The target is an HTH MarR-type domain-containing protein, from a family of helix-turn-helix transcriptional regulators. Its binding site is mostly helical, with a few loop residues, and mixes hydrophobic patches with charged side chains.

Target sequence: MYQPTVNRELFDALSLVNRKLRAVFDARVKERGLTLSRARALFALTRKDGLNQRELADELDIETPTLVRLLDGMEKQGFIERRVEASDRRAKQIHMTEFGCSVADEILRLADEIRAEVLQGIDAAELAVTQRVVRAIADNVQSLARE

The starting design was a 74-residue minibinder: SEFDFFYLLFSNKFQLALYAFSNGFSDEDVKEALKFYKENKSDFAYYFDDENETADSEYLFGKAVAEAFLKSKQ

Structure prediction before any mutation:
Amino acid sequence: MYQPTVNRELFDALSLVNRKLRAVFDARVKERGLTLSRARALFALTRKDGLNQRELADELDIETPTLVRLLDGMEKQGFIERRVEASDRRAKQIHMTEFGCSVADEILRLADEIRAEVLQGIDAAELAVTQRVVRAIADNVQSLARE
Amino acid sequence: SEFDFFYLLFSNKFQLALYAFSNGFSDEDVKEALKFYKENKSDFAYYFDDENETADSEYLFGKAVAEAFLKSKQ
Repeated sequence: MYQPTVNRELFDALSLVNRKLRAVFDARVKERGLTLSRARALFALTRKDGLNQRELADELDIETPTLVRLLDGMEKQGFIERRVEASDRRAKQIHMTEFGCSVADEILRLADEIRAEVLQGIDAAELAVTQRVVRAIADNVQSLARE
Repeated sequence: SEFDFFYLLFSNKFQLALYAFSNGFSDEDVKEALKFYKENKSDFAYYFDDENETADSEYLFGKAVAEAFLKSKQ
């Protein structure tokens, strides 16, 4: 059972922080010719190797046709290649190119810079508690999302 | 590992949950809204087309799903 006033204020604050962080990320990835969606796809590919298109769409929680259009643009930019599997010509595997990996590394460094700027001046003990709580909330949301 | 924080913040399910909880949804209503999204994902594909993307797209996505879910209960 939740306490409505405190819970709403917490989620309002998390929503506001999320929206402002997205605006900062959006502005900085655009300087590098990227969209937030393409940056998210690159992050997913650095975390999980060997994904096919359906698996990456599931990972990003979007429809496969939407992912295919996203990948078309990323392939044109030289970030990825798609390879047809011998056992199933419709199951294309996604591989980051050397250039794509370089761009992903740059985005990872950018994320670190933004994190450092945003967390500046926050007490380390309070930050550790906050990180633990936010991870616990995320795990609970993930549990709610499961079939 | 250190990217889990940012990866979490950009999760579609987290965006929906943030909106729903901030608007007073119970835990059960959030669970049902997440299921509603899973079953109706194509209705919200617009928010993930990078030709249409803005900095607010994921917030507006969460709002749109929550509102459609509430309407489906009428």

All structures and binding effects described here were predicted by computer, and none was measured at the bench. Each mutant was made from, and compared with, the best design so far, called the parent sequence.

The first mutant was K38N+F48L, both in binder helix 3. K38 had no stable target contact, while F48 rested against target I62. The pair ranked about level with the parent sequence and was not kept. L48 still met I62 and N38 grazed target A145, suggesting that a smaller hydrophobic residue could serve at position 48.

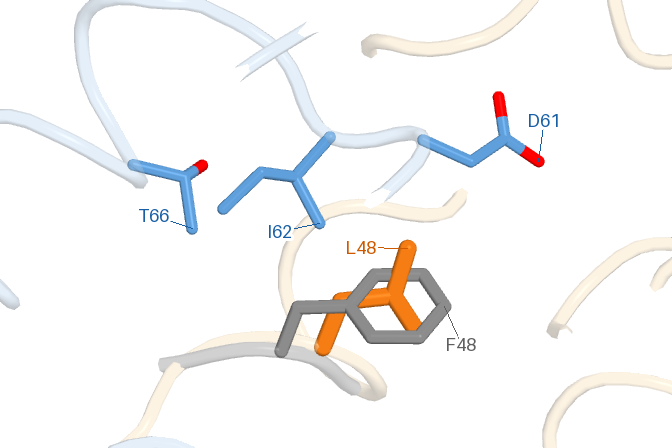
F48L beside target D61, I62 and T66, with the old side chain gray, the new one orange and target residues blue. Only one of the repeated predictions is pictured each time, with dashes for its possible hydrogen bonds; only those that persist from model to model count as bonds in the text.

In F3W+F25K+D50I, binder F3 had touched target L108, and binder F25 had no steady partner. The loop residue D50 had lain against target T35 and L70 and formed a salt bridge with R38. This mutant ranked far worse. W3 added contact with target F43, but I50 only brushed T35 and S37, so the lost bridge was a plausible cause.

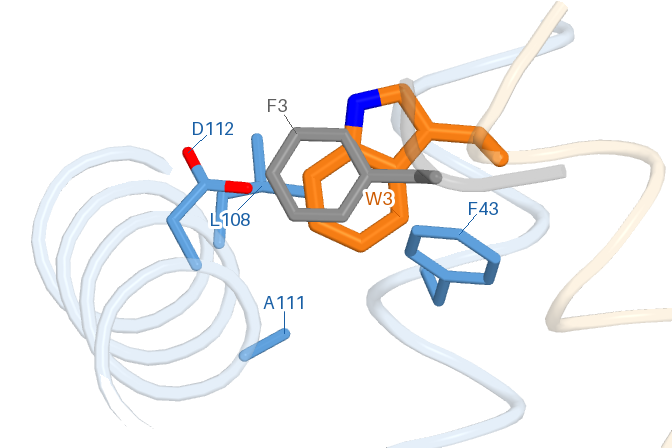
F3W near target F43, L108, A111 and D112.

F14D+K41A replaced a helix 2 ring seated on target A138 and V141, and a helix 3 lysine paired with target D61. It was predicted to bind far worse. No reliable pose emerged, leaving the new contacts unknown. Putting a charge on a hydrophobic patch and removing a salt bridge could each have contributed.

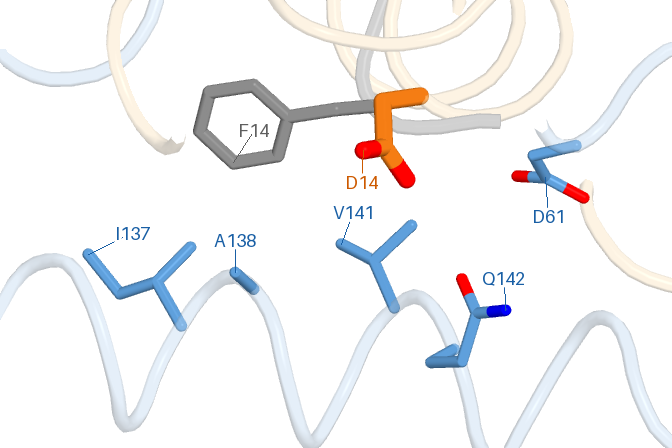
F14D with target I137, A138, V141 and Q142.

D50S+E53L changed two loop acids: D50, the partner of target R38, and E53, which touched target L36 and hydrogen-bonded to the side chain and backbone of S37. The changes were expected to hurt. S50 made only glancing contacts, and L53 met S37 without hydrogen bonds. This loop apparently needed its polar links.

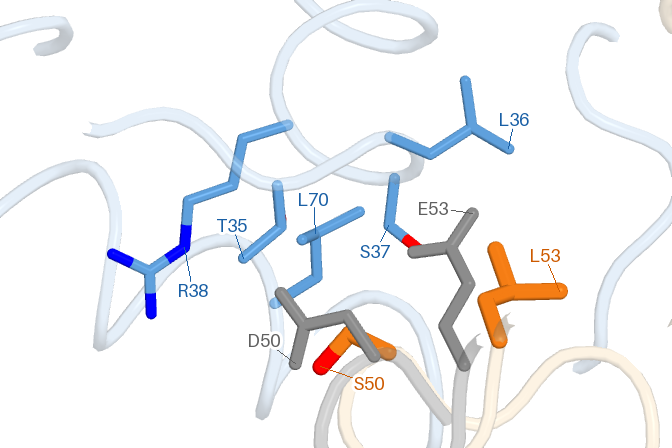
E53L and D50S beside target T35, L36, S37, R38 and L70.

Next came F5V+K31L, where binder F5 had leaned on target L21 and K31 on target L144. The mutant ranked worse. L31 kept L144, but V5 made no lasting contact, perhaps because valine was too short to reach. Helix 3 also lost some packing against target D61 and E63.

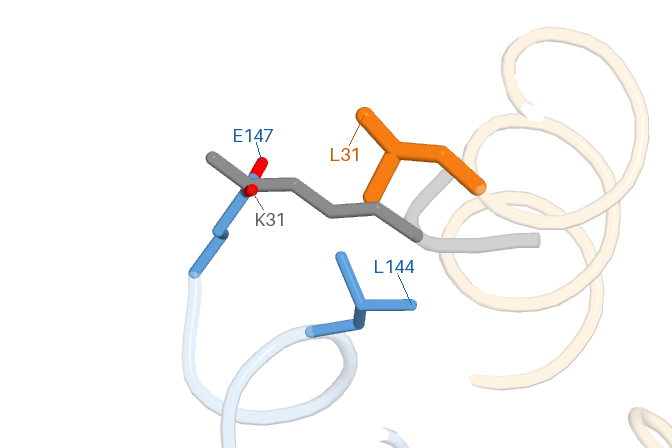
K31L next to target L144 and E147.

D4E+F6W altered helix 1, where D4 had paired with target R47 and F6 had touched target F25 and A111. Predicted binding hardly moved, and the parent sequence stayed. E4 bridged to target R135 instead, while W6 kept only A111. Preserving an acid and an aromatic ring may explain the tolerance.

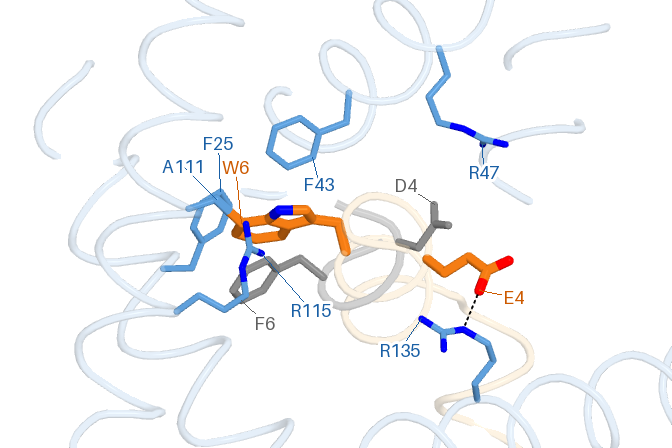
F6W and D4E among target F25, R47, A111 and R135.

D4Y+G24F replaced the same acid, along with a loop glycine that skimmed target Y2 and R8. This combination was predicted to bind worse. Y4 lay against target R135 and F24 against R8, but the R47 bridge was gone. The new packing probably did not repay the loss of the charge or of glycine's backbone freedom.

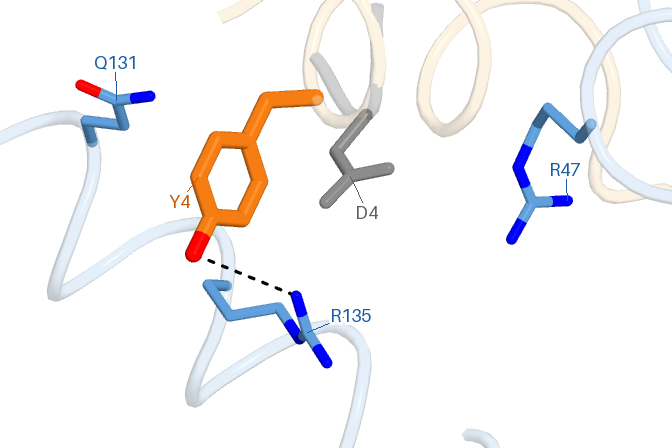
D4Y near target R47, Q131 and R135.

In E2D+K13A+Q15N, binder E2 had lightly touched target D112 and R115, K13 had bridged to target D61 and contacted A145, and Q15 had hydrogen-bonded to target N18. The mutant ranked better and became the parent sequence. N15 kept the hydrogen bond, D2 and A13 made only faint contacts, and binder K38 gained a hydrogen bond to the backbone of target A145. The K13 bridge seemed dispensable, though the contacts did not clearly explain the gain.

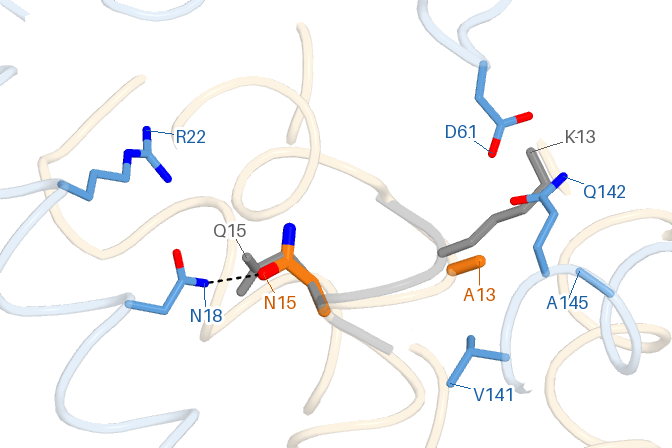
K13A and Q15N with target N18, D61, V141 and A145.

K41E+E53A+S57M changed the lysine paired with target D61, the glutamate bonded to target L36 and S37, and a serine just touching target R22. It ranked far worse. E41 now faced the like charges of target D61 and E63, A53 lost the hydrogen bonds, and M57 remained peripheral. Repulsion and a loosened loop were both likely costs.

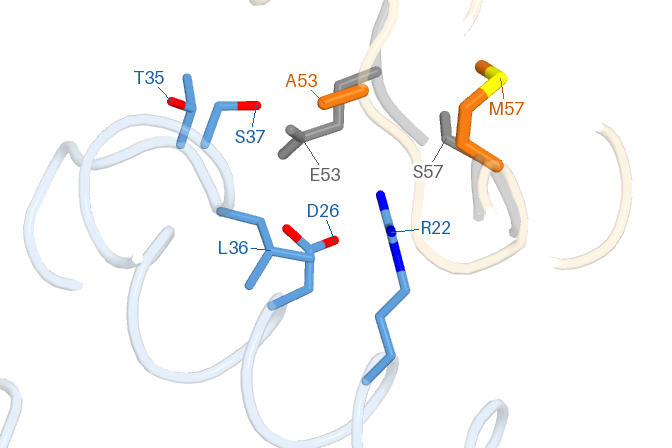
E53A and S57M beside target R22, T35, L36 and S37.

D50N+T54E returned to the loop, where D50 engaged target T35, R38 and L70 and T54 shared a backbone hydrogen bond with target R22. The prediction was for worse binding. N50 only grazed target R69, and E54 target K30, while binder D49 switched its salt bridge from R69 to R38. Asparagine resembles aspartate but is neutral, so this result, like the earlier isoleucine and serine mutants, suggested that the charge at position 50 mattered.

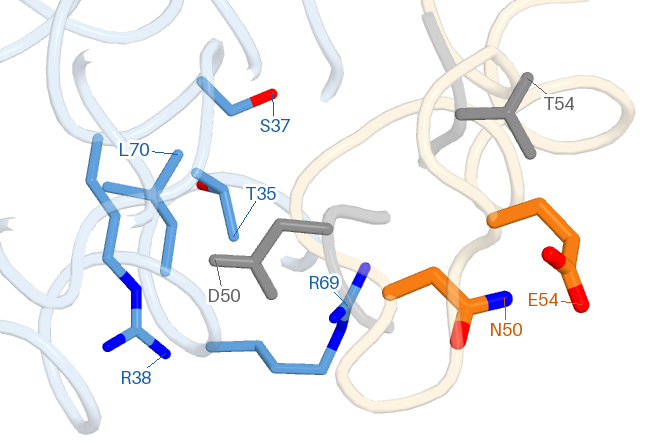
D50N and T54E with target T35, R38, R69 and L70.

F3D+E58G removed a ring that now rested on target R135 and a helix 4 glutamate paired with target R22. The changes were expected to help, and both were carried forward. D3 bridged to target R47, binder D4 moved to R135, and binder D2 settled against target F43 and L108. G58 scarcely reached R22. Better charge pairing along helix 1 may have outweighed the lost bridge.

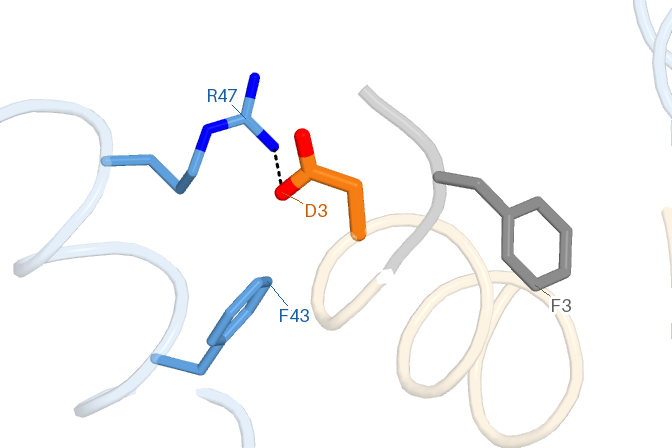
F3D near target F43 and R47, with the old binder laid onto the new pose.

In K31Y+Y37K, binder K31 had by now formed a salt bridge with target E147, and Y37 had hydrogen-bonded to the backbone of target D61. The pair ranked worse. Y31 lay against target L144 and E147 without a charge pair, while K37 bridged to D61. A new bridge to an acid already served by binder K41 was perhaps a poor trade.

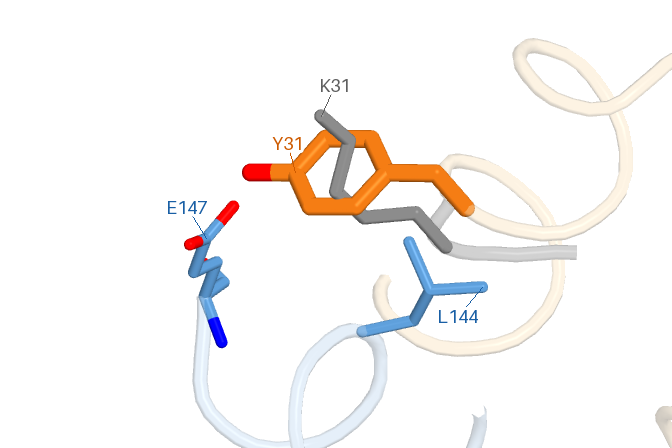
K31Y beside target L144 and E147.

D2E+N15Q restored two starting residues. D2 had contacted target F43 and L108 and paired with R115 near the acidic D112, while N15 now only brushed target N18. The ranking was essentially unchanged, so the parent sequence stood. E2 bridged to target R47, and Q15 hydrogen-bonded to N18. This hinted that K13A had driven the earlier gain, although the surrounding sequence had since changed.

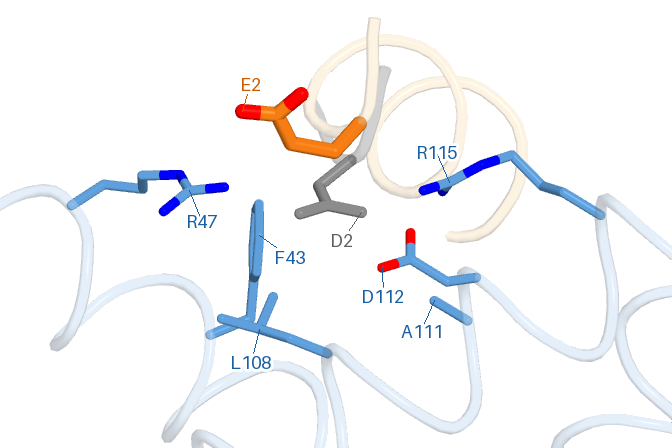
D2E among target F43, R47, L108, D112 and R115.

F5W+A13V enlarged F5, then nestled among target F25, A111, I114 and R115, and A13, which skimmed target V141 and A145. It was predicted to bind about equally well and was set aside. W5 met target L21 and V13 met A145, while binder D2 lost its packing. The extra bulk seemed merely to redistribute contacts.

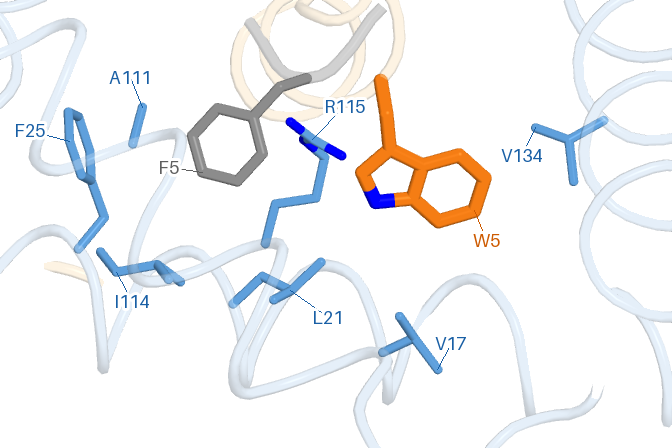
F5W with target L21, F25, A111, I114 and R115.

D27A+E51P involved two peripheral acids: D27 in helix 3 grazed target L144, and E51 in the loop had no stable contact. This mutant ranked better and became the parent sequence. A27 still only grazed L144, and P51 lightly touched target T35 and R38, so direct contacts explained little. Alanine may have stabilized the helix, or proline may have stiffened the loop.

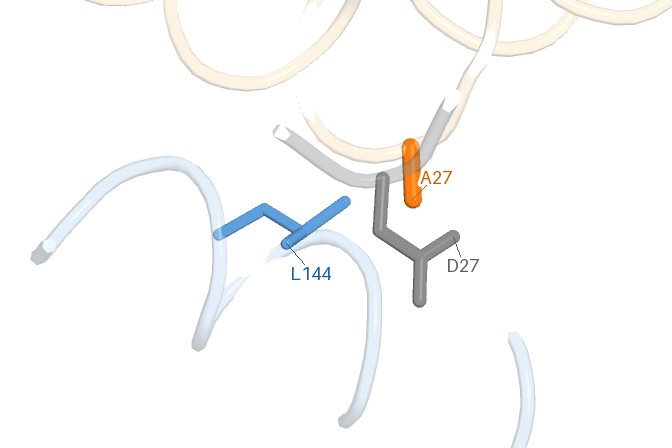
D27A next to target L144.

K31H+K41N+D56Q replaced the salt-bridge partners of target E147, D61 and R19, respectively. It was predicted to bind far worse. H31 and N41 hydrogen-bonded to the target backbone at L144 and E63, and Q56 met target R22 and L36. The pose shifted, and helix 1 lost its bridges to target R47 and R115. Hydrogen bonds apparently could not hold the binder as the charge pairs had.

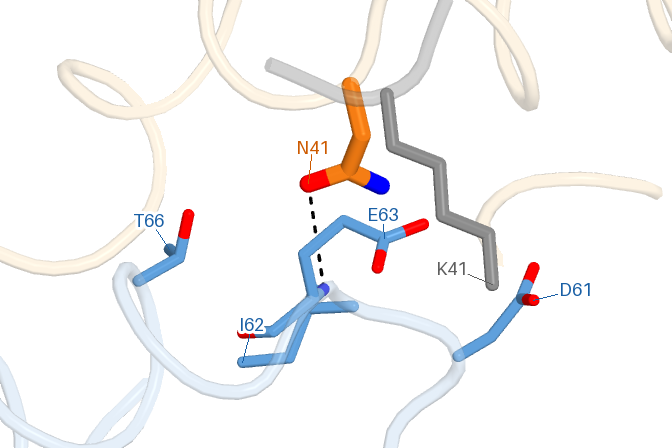
K41N beside target D61, I62, E63 and T66.

The best design carried E2D+F3D+K13A+Q15N+D27A+E51P+E58G. It ranked far better than the start, with a confidently predicted interface.

Final sequence: SDDDFFYLLFSNAFNLALYAFSNGFSAEDVKEALKFYKENKSDFAYYFDDPNETADSGYLFGKAVAEAFLKSKQ

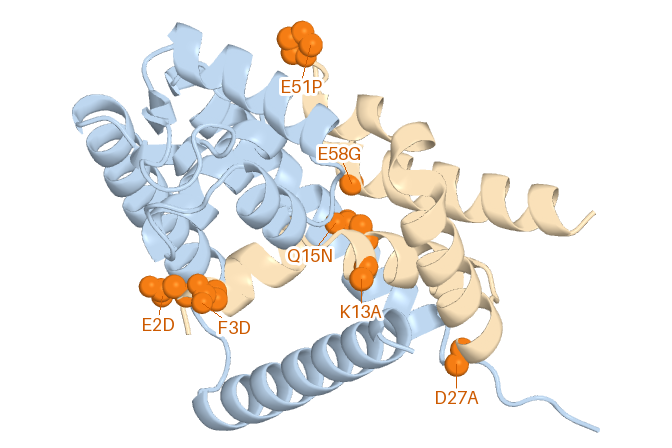
The whole final complex, with the target pale blue, the binder pale orange and side chains that differ from the start as orange spheres.

Overall, the predictions favored hydrophobic contacts surrounded by matched charges. Binder F5, F6, L9 and F10 covered target L21, F25, L36, F43 and A111, while binder F14, L18, F21 and L34 met target F11, L14, A138 and L144. Large aromatics suited positions 5 and 6, and leucine was tolerated at 48.

They also favored acids at binder positions 2, 3 and 4, facing target R115, R47 and R135, and lysines at 31 and 41, facing target E147 and D61. In the loop, they favored keeping E53 for its hydrogen bonds to target S37, D56 opposite target R19, and D50, although its contacts did not persist in the final model. Alanine at 13 and 27, proline at 51 and glycine at 58 accompanied gains.

The predictions argued against removing the charge at binder position 4, 31, 41, 50 or 53, placing an acid at 14 or 41, or shrinking F5. Because every mutant combined changes, each of these single-position preferences remains an inference.